Student: The target is the LytR/CpsA/Psr regulator C-terminal domain-containing protein from Micrococcus, and this is its sequence: MRGTHVTVYNATRSQGLAASYAQRLTSAGYTSVDAKNWSGYGIQSSTVLYNGSANKAAAEAVGKELGFPVMQTPNLQVNGVAVVVTG
The binder is an antibody Fv, and these are its starting VH and VL: VH: QVQLVQSGAEVKKPGASVKVSCKASGYDFTENYYHWVRQAPGQGLEWIGKIDPKSGTKHFNQKFEDRATLTVDRSTSTVYMELSSLRSEDTAVYYCAKSMFFGADYWGQGTTVTVSS VL: DIQMTQSPSSLSASVGDRVTITCRTSGNIDGLLAWYQQKPGKAPKLLIYNANYLADAVPSRFSGSGSGTDYTLTISSLQPEDFATYYCQHEDEYPGTFGGGTKVEIK

Here is the predicted structure of the unmutated complex.
């Protein structure tokens, strides 16, 4: 059971991209997944983000599931793990 | 586009308080941390603290913890920094800045606060 | 609190020079370090985040490196617009303290 909360951010103008990745994670057994639009800067390609060592293993698992690199950020506002998708 | 617009210059006497506003526009206000940074004349940057407008969580540089207050008004997309018990060494330009996941990527224009007896 | 020691405090250089600025931290910050550029009368501008990632629209002559407690900003070929003051800042949980700054002046 994958219980870590995951928030997926759509960094594109394509409607539904974050929701489709969220559905993919739900299908892989993640029980708590949200989708939102991205309005930030500094992300050039799809990336998994986490804050704190307690979230590192969960972030790496999400990255492996989606094929995305993992990066730590001290400014993560969300509970759990964030995914920013650029395509 | 992305903007952070700060309130105007302030002149204060020692012992008074100052409250600086920072109004955000052009993006989702609640998806960012807001930082306050000051710079005394001829000096380097000094981080005061940050606030998460979503949760209300605040973090401060220990130097300012007893005197600085950070608040937000989500309805006007505005962040406030109040510094109390002002001294002449608090004379500085005060900046607000935002960050979503990485460093402070947009900065306000700065607010000059002058503390003189 | 993590202490940030930035060196040198100032340097003089010519257009085309390779410039190296260092930042040492009092404890391991795991690469959670940013570099800022500030020109007189202006707000700082983010150059580098997470030690070695370029911020949006930053020229490739800027690079960051380092790990643990030792970090470096390099300008491979200094341009006229690069004469400014540079600051490091750690981004480990909190507080986010700044280094003392490095003023890069024209020789």
């Amino acid at each position: 059971m994958r219980g870590t909360h995951v928030t997926v951010y759509n960094a594109t103008r394509s409607q539904g991209l974050a929701a489709s990745y969220a559905q993919r994670l739900t299908s892989a057994g993640y029980t708590s997944v949200d989708a939102k639009n991205w309005s930030g800067y500094g992300i050039q390609s799809s990336t998994v983000l986490y804050n704190g060592s307690a979230n590192k293993a969960a972030a790496e698992a999400v990255g492996k599931e989606l094929g995305f690199p993992v990066m730590q950020t001290p400014n993560l506002q969300v509970n759990g793990v964030a995914v920013v998708v650029t395509g | 586009q992305v903007q952070l617009v700060q309130s105007g210059a302030e002149v204060k006497k020692p012992g008074a308080s100052v409250k600086v506003s920072c109004k955000a526009s052009g993006y989702d206000f609640t998806e960012n941390y807001y930082h306050w940074v000051r710079q005394a004349p001829g000096q380097g940057l000094e981080w005061i603290g940050k606030i998460d407008p979503k949760s209300g969580t605040k973090h401060f540089n220990q130097k300012f913890e007893d005197r600085a207050t950070l608040t937000v008004d989500r309805s006007t997309s505005t962040v406030y920094m109040e510094l109390s018990s002002l001294r002449s060494e608090d004379t500085a330009v005060y900046y607000c800045a935002k960050s979503m996941f990485f460093g402070a990527d947009y900065w306000g224009q700065g607010t000059t606060v002058t503390v003189s007896s | 609190d993590i202490q940030m020691t930035q060196s040198p405090s100032s340097l003089s250089a010519s257009v085309g020079d390779r410039v190296t600025i260092t930042c040492r931290t009092s404890g391991n910050i795991d690469g959670l370090l940013a570099w800022y550029q500030q020109k007189p009368g202006k707000a700082p501008k983010l150059l580098i985040y997470n030690a070695n990632y370029l911020a949006d629209a930053v020229p490739s002559r800027f690079s960051g490196s380092g790990s643990g407690t030792d970090y470096t900003l390099t300008i491979s070929s200094l341009q006229p617009e690069d004469f400014a003051t540079y600051y490091c800042q750690h981004e480990d949980e909190y507080p986010g303290t700044f280094g003392g700054g490095t003023k890069v002046e024209i020789k």
Where on the target does it sit?

Tutor: On a site built from two loop stretches, Trp38 to Gln44 and Thr73 to Gln77, with strand residues Tyr9, Leu49, Met71, Gln72 and Val84 among them. It mixes greasy side chains with polar ones and exposed backbone. VH supplies most of the contacts, and VL covers the area around Met71 and Gln72. Residues are numbered straight along each chain. The structures and the effects on binding are all computed by a prediction model; no experiment has confirmed them.

Student: Start with CDR-H3. Is the interaction with the target likely to be reinforced by F101Y in VH?

Tutor: No, the prediction is that it is undermined, so the parent sequence stays. VH Phe101 packs against target Tyr9, Trp38, Leu49, Leu76 and Val84, and its backbone hydrogen-bonds to Thr73. The mutant's pose is too uncertain to show what replaces those contacts. A likely reason is that tyrosine brings a polar hydroxyl into a largely greasy pocket.

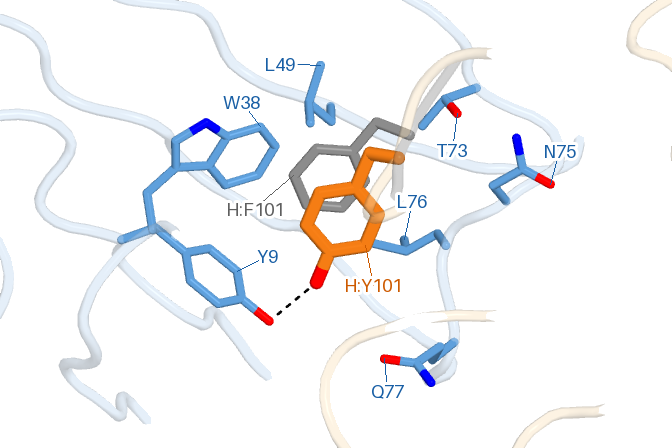
VH F101Y, with the old side chain in gray, the new one in orange, and target residues including Tyr9, Trp38, Leu49 and Leu76 in blue. Here and below, any dashes link polar atoms that lie close in one sampled model; the discussion ignores those that don't recur across predictions.

Student: Now F101L in VH together with Y49I in VL. Where does this mutant land relative to the parent sequence?

Tutor: On par, by prediction, so nothing is carried forward. Leucine keeps position 101 greasy but gives up the aromatic ring. In VL, Tyr49 hydrogen-bonds to the backbone of target Gly42, which isoleucine's side chain cannot do. The mutant's contacts can't be read reliably, so how the two substitutions balance out remains open.

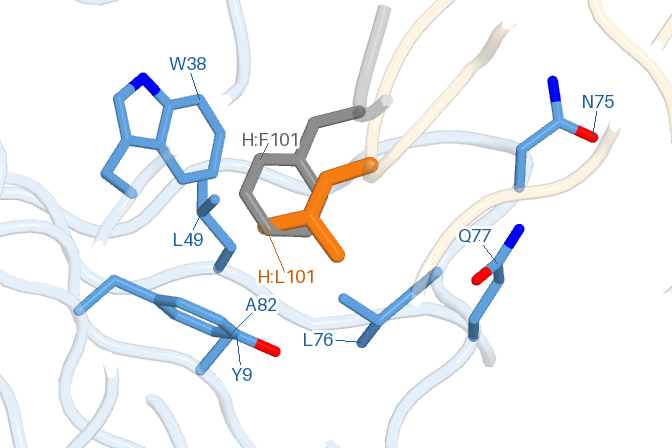
VH F101L beside target residues including Tyr9, Trp38, Leu49 and Leu76.

Student: What about G103K in VH? How does the mutant compare with the parent sequence in its binding?

Tutor: It is predicted to bind worse, and the parent sequence is kept. VH Gly103, also in CDR-H3, only grazes target Asn75, so little direct contact is at stake. Lysine puts a long, charged side chain where there was none, which may be hard to accommodate, but no dependable pose exists to show it.

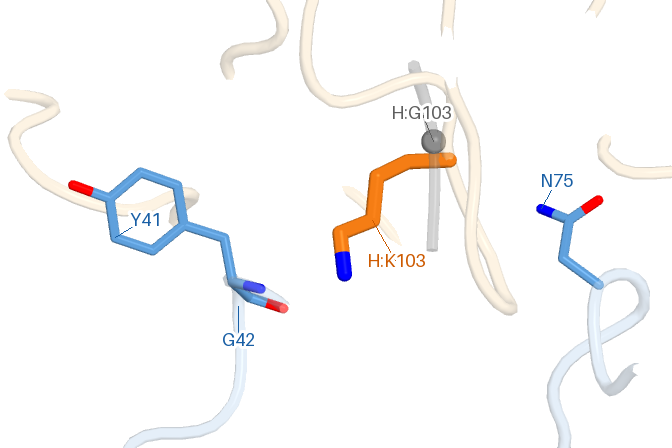
VH G103K, laid onto the earlier design's pose, near target Tyr41, Gly42 and Asn75.

Student: Moving to CDR-H1, take D28T and Y33F together, both in VH. Does this mutant show enhanced affinity?

Tutor: Yes, enhanced affinity is predicted, and the double mutant becomes the parent sequence. VH Tyr33 packs on target Asn75 and Gln77; Phe33 keeps both and adds Leu76. Residue 28 has only a marginal contact with Ser39 before and after. Elsewhere, VH Val2 now packs on Tyr41, VH Lys50 hydrogen-bonds to the backbone of Pro74, and VH Phe101 reaches Ile43, while VH Glu31 loses its hydrogen bond to Tyr9. Phenylalanine's less polar ring plausibly suits Leu76, but the two substitutions aren't separated.

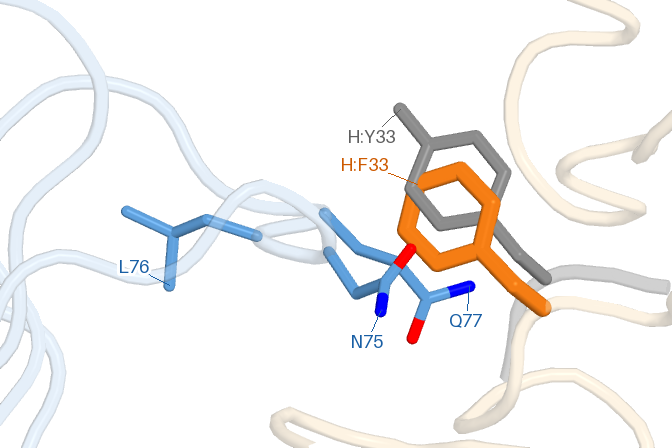
VH Y33F facing target Asn75, Leu76 and Gln77.

Student: Over to VL: L32D in CDR-L1 with E91T in CDR-L3. How would they change the interaction?

Tutor: They would weaken it by a large margin, according to the prediction, so neither is kept. VL Leu32 packs on target Gln72, and VL Glu91 packs on Pro74. The mutant has no trustworthy pose. Aspartate swaps a greasy side chain for a charged one, and threonine is shorter than glutamate, so both contacts may suffer. Which loss matters more can't be said.

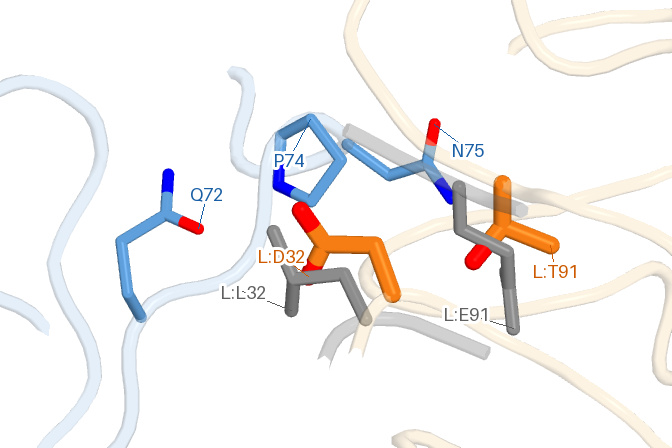
VL L32D and E91T near target Gln72, Pro74 and Asn75.

Student: Next to that, D92L in VL. Is the interaction likely to be reinforced?

Tutor: No, it is likely undermined, and the predicted drop is large. The parent sequence stands. Yet VL Asp92 makes only slight contact with target Pro74, and the mutant's placement is unreliable. The contacts don't explain so big an effect. All one can say is that the change trades a negative charge for a greasy side chain.

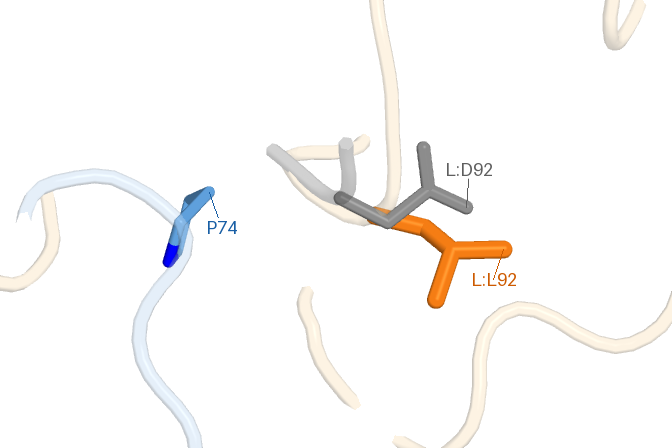
VL D92L, laid onto the earlier design's pose, near target Pro74.

Student: And in CDR-L2, Y53R with L54I, both in VL. Where does that mutant land?

Tutor: Below the parent sequence, by prediction, so both are dropped. VL Tyr53 packs on target Met71, while VL Leu54 has no steady contact with the target. Exchanging an aromatic ring for a positively charged chain probably suits Met71 poorly. That is an inference, since the mutant's pose is unclear and the substitutions were made together.

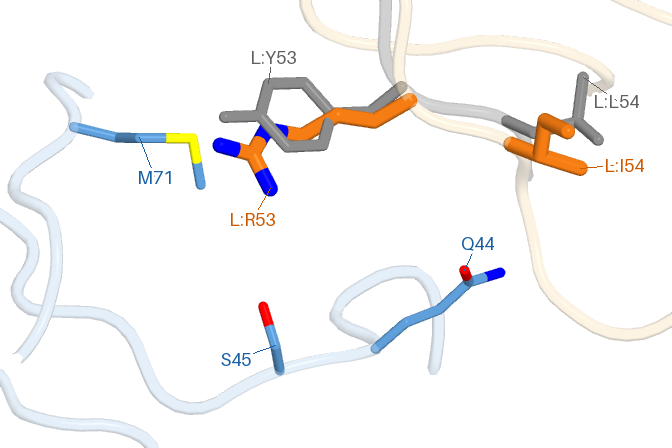
VL Y53R and L54I near target Gln44, Ser45 and Met71.

Student: Back in VH, K58T in CDR-H2. How does the binding compare?

Tutor: It is predicted to be comparable, and the parent sequence is unchanged. Neither VH Lys58 nor Thr58 holds a steady contact with the target, which fits the lack of effect. Losing a positive charge here seems to cost nothing.

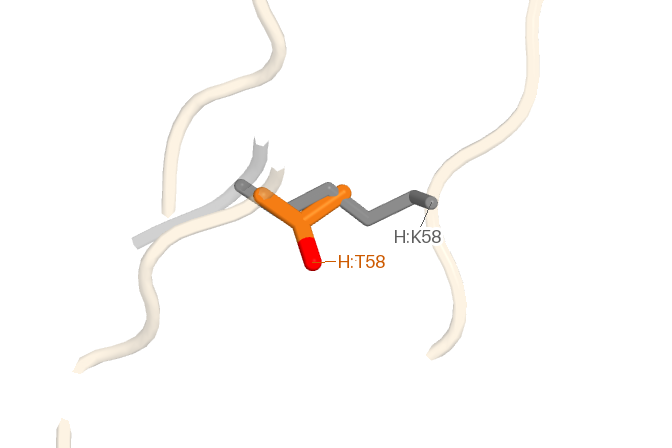
VH K58T, with no target residue close enough to be drawn.

Student: Now M100A in VH, right beside Phe101. Does the mutant show enhanced affinity?

Tutor: Yes, and the predicted gain is large, so Ala100 joins the parent sequence. Both Met100 and Ala100 pack on target Trp38. Around them, VH Tyr27 now packs on Gly40, VH Thr28 forms a backbone-to-backbone hydrogen bond with Ser39, and VH Glu31 packs on Trp38. In exchange, VH Phe102 loses Ile43 and VL Asp56 loses its hydrogen bond to Gln44. The smaller side chain may let CDR-H1 settle closer to the Trp38 loop.

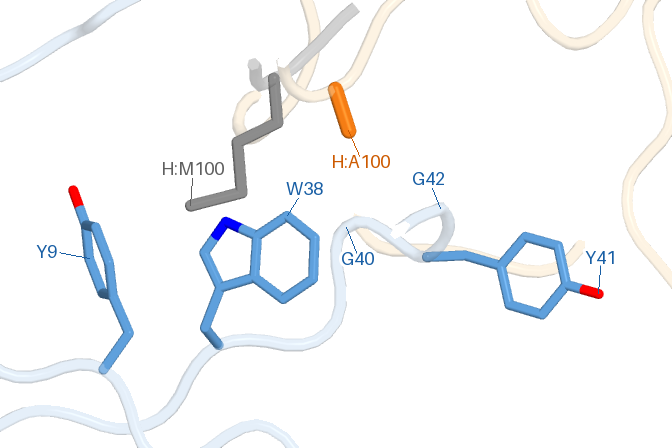
VH M100A near target Tyr9, Trp38, Gly40, Tyr41 and Gly42.

Student: Then try A100L in VH. How would that change the interaction?

Tutor: It would weaken it greatly, the model predicts, so alanine stays. VH Ala100 packs on target Trp38, and no reliable pose shows what leucine does there. Since methionine also ranks well below alanine at this position, bulk is the likely problem: greasiness alone isn't enough.

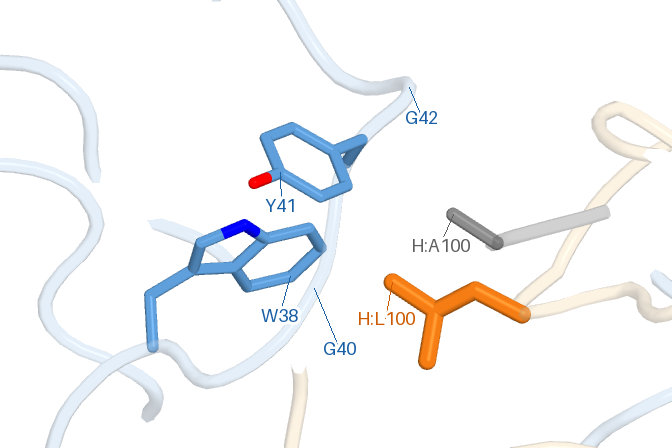
VH A100L near target Trp38, Gly40, Tyr41 and Gly42.

Student: What of F33Q in CDR-H1 with D52H in CDR-H2, both in VH? Is the interaction reinforced?

Tutor: No, it is predicted to be badly undermined, and the parent sequence is retained. VH Phe33 packs on target Asn75, Leu76 and Gln77, and VH Asp52 both hydrogen-bonds to Gln77 and packs on it. Glutamine replaces a greasy ring with a polar chain, and histidine removes a negative charge. Either could hurt, but the mutant's contacts are uncertain and the blame can't be divided.

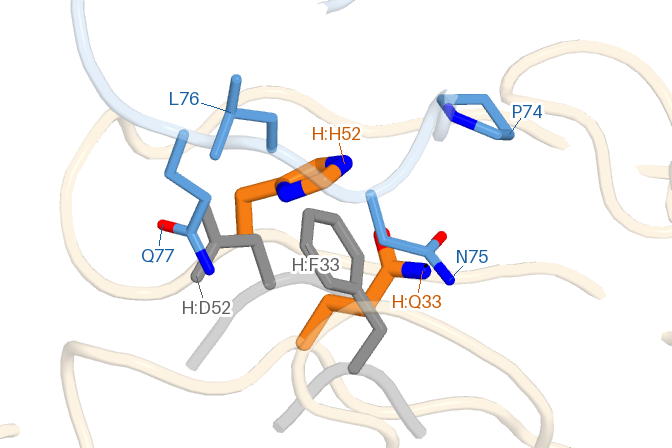
VH F33Q and D52H near target Pro74, Asn75, Leu76 and Gln77.

Student: Consider E31D in VH with L54N in VL. Where does this mutant land?

Tutor: Above the parent sequence, by prediction, so both substitutions are carried forward. VH Glu31 packs on target Trp38, and its side chain hydrogen-bonds to the backbone of Ser39 and Gly40. Asp31 keeps the packing and the Ser39 bond, and its own backbone now bonds to Trp38. VH Asn32 gains packing on Gly40, while VH Thr28 loses a hydrogen bond to Ser39. Aspartate keeps the negative charge on a shorter chain, which may fit better. VL residue 54 has no steady contact either way, though its share can't be ruled out.

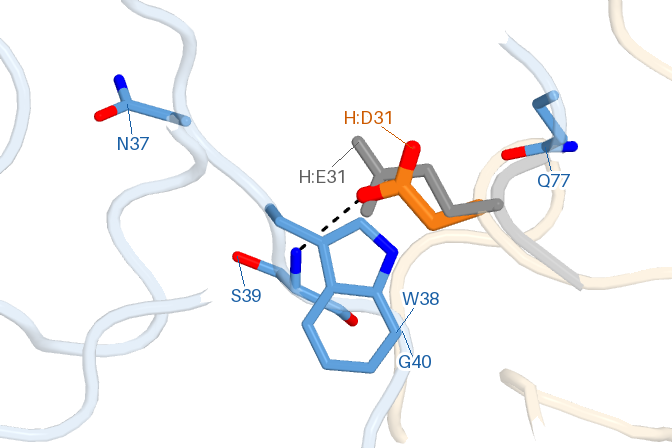
VH E31D near target Asn37, Trp38, Ser39, Gly40 and Gln77.

Student: And S99T in VH, at the start of CDR-H3? How does its binding compare?

Tutor: It is predicted to bind better, and Thr99 enters the parent sequence. VH Ser99 hydrogen-bonds to target Asn75; Thr99 packs on Asn75 instead. VH Lys54 gains a hydrogen bond to Gln77, and VL Leu32 now packs on Pro74. VH Lys50 gives up its bond to the Pro74 backbone, and VH Asp52 its packing on Gln77. Threonine's extra methyl group plausibly favors packing.

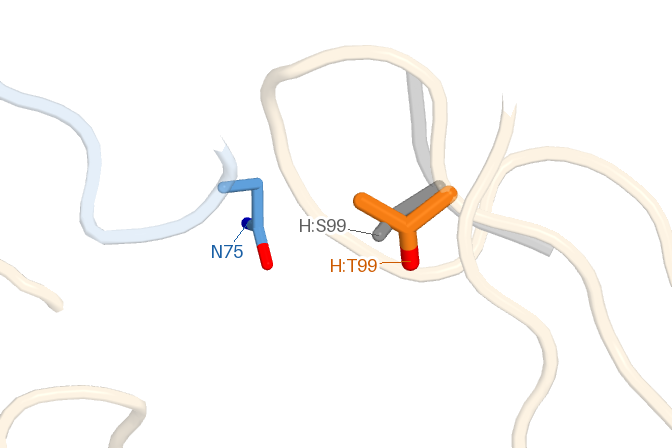
VH S99T beside target Asn75.

Student: Y27M in VH, then, in CDR-H1. Does it show enhanced affinity?

Tutor: No, affinity is predicted to be much diminished, so tyrosine stays. VH Tyr27 packs on target Gly40, whereas Met27 only skims Ser39 and Tyr41. VH Phe102 regains Ile43, but VH Asp31 loses its backbone bond to Trp38, VL Asp30 its hydrogen bond to Gln72, and VL Tyr49 its packing on Met71. Methionine is greasy but not aromatic, so the ring itself may matter here.

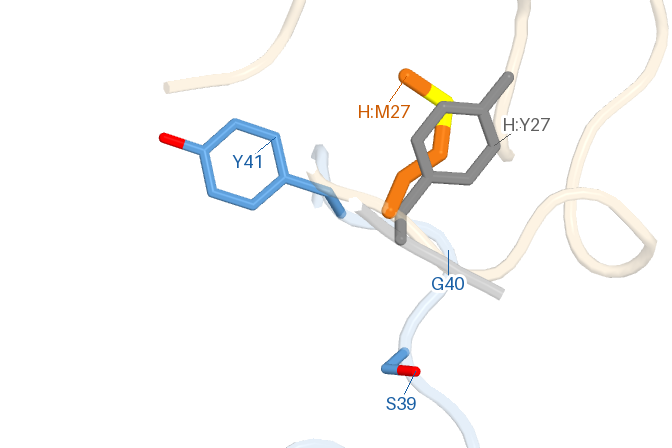
VH Y27M near target Ser39, Gly40 and Tyr41.

Student: Last, F101M in VH with Y53W in VL. How would they change the interaction?

Tutor: They would weaken it by a wide margin, the model predicts, and the parent sequence holds. VH Met101 keeps target Tyr9, Trp38, Ile43 and Leu49, along with the backbone bonds to Thr73 and Asn75, but loses Leu76 and Val84. VL Trp53 still packs on Met71, as Tyr53 does. VH Phe102 gains Ile43, and VH Asp31 loses its backbone bond to Trp38. Methionine's missing ring may account for the lost packing, but the pair isn't separated.

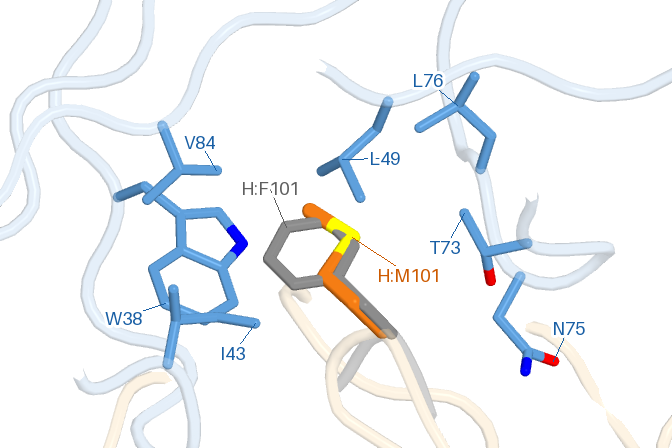
VH F101M near target residues including Trp38, Ile43, Leu49, Leu76 and Val84.

Student: So which sequence comes out on top?

Tutor: The one with D28T, E31D, Y33F, S99T and M100A in VH and L54N in VL, predicted to bind far better than the start: VH: QVQLVQSGAEVKKPGASVKVSCKASGYTFTDNFYHWVRQAPGQGLEWIGKIDPKSGTKHFNQKFEDRATLTVDRSTSTVYMELSSLRSEDTAVYYCAKTAFFGADYWGQGTTVTVSS VL: DIQMTQSPSSLSASVGDRVTITCRTSGNIDGLLAWYQQKPGKAPKLLIYNANYNADAVPSRFSGSGSGTDYTLTISSLQPEDFATYYCQHEDEYPGTFGGGTKVEIK

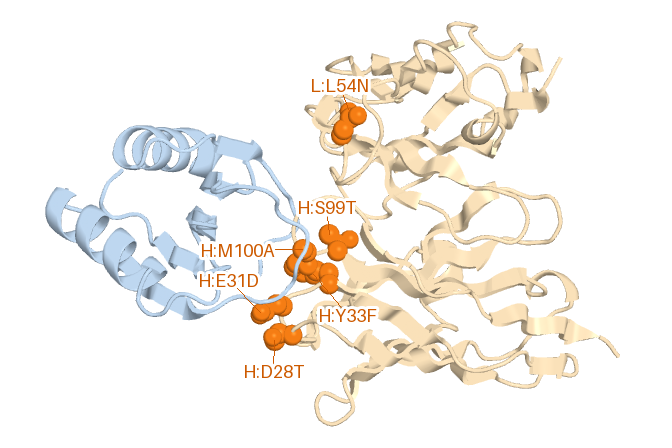
The whole final complex, with the target in pale blue, the binder in pale orange, and the side chains that differ from the start as orange spheres.

Student: What does this target want from a binder?

Tutor: The predictions favor a greasy anchor at VH 101, where phenylalanine fills the pocket between the two loops. Tyrosine is predicted to be worse there; leucine ranks level and methionine far lower, each alongside a VL substitution. At VH 100, against Trp38, they favor something small: alanine beats both methionine and leucine.

In CDR-H1, they favor an aromatic Tyr27 over methionine by Gly40, and a short, acidic Asp31 by Trp38 and Ser39. Phe33 suits Asn75, Leu76 and Gln77, while glutamine appears only in a losing pair. The gains at 31 and 33 also came in pairs, so those lessons are less sure. Thr99 packing on Asn75 is supported on its own.

In VL, the safer choices are greasy Leu32 near Gln72 and Pro74, and aromatic Tyr53 on Met71, though both were tested only in pairs. Asp92 is best left alone, for reasons the contacts don't show.

What to avoid, then, is bulk at VH 100, a polar group on the ring at VH 101, and lysine at VH 103. VH Lys58, which touches nothing, looks free to vary.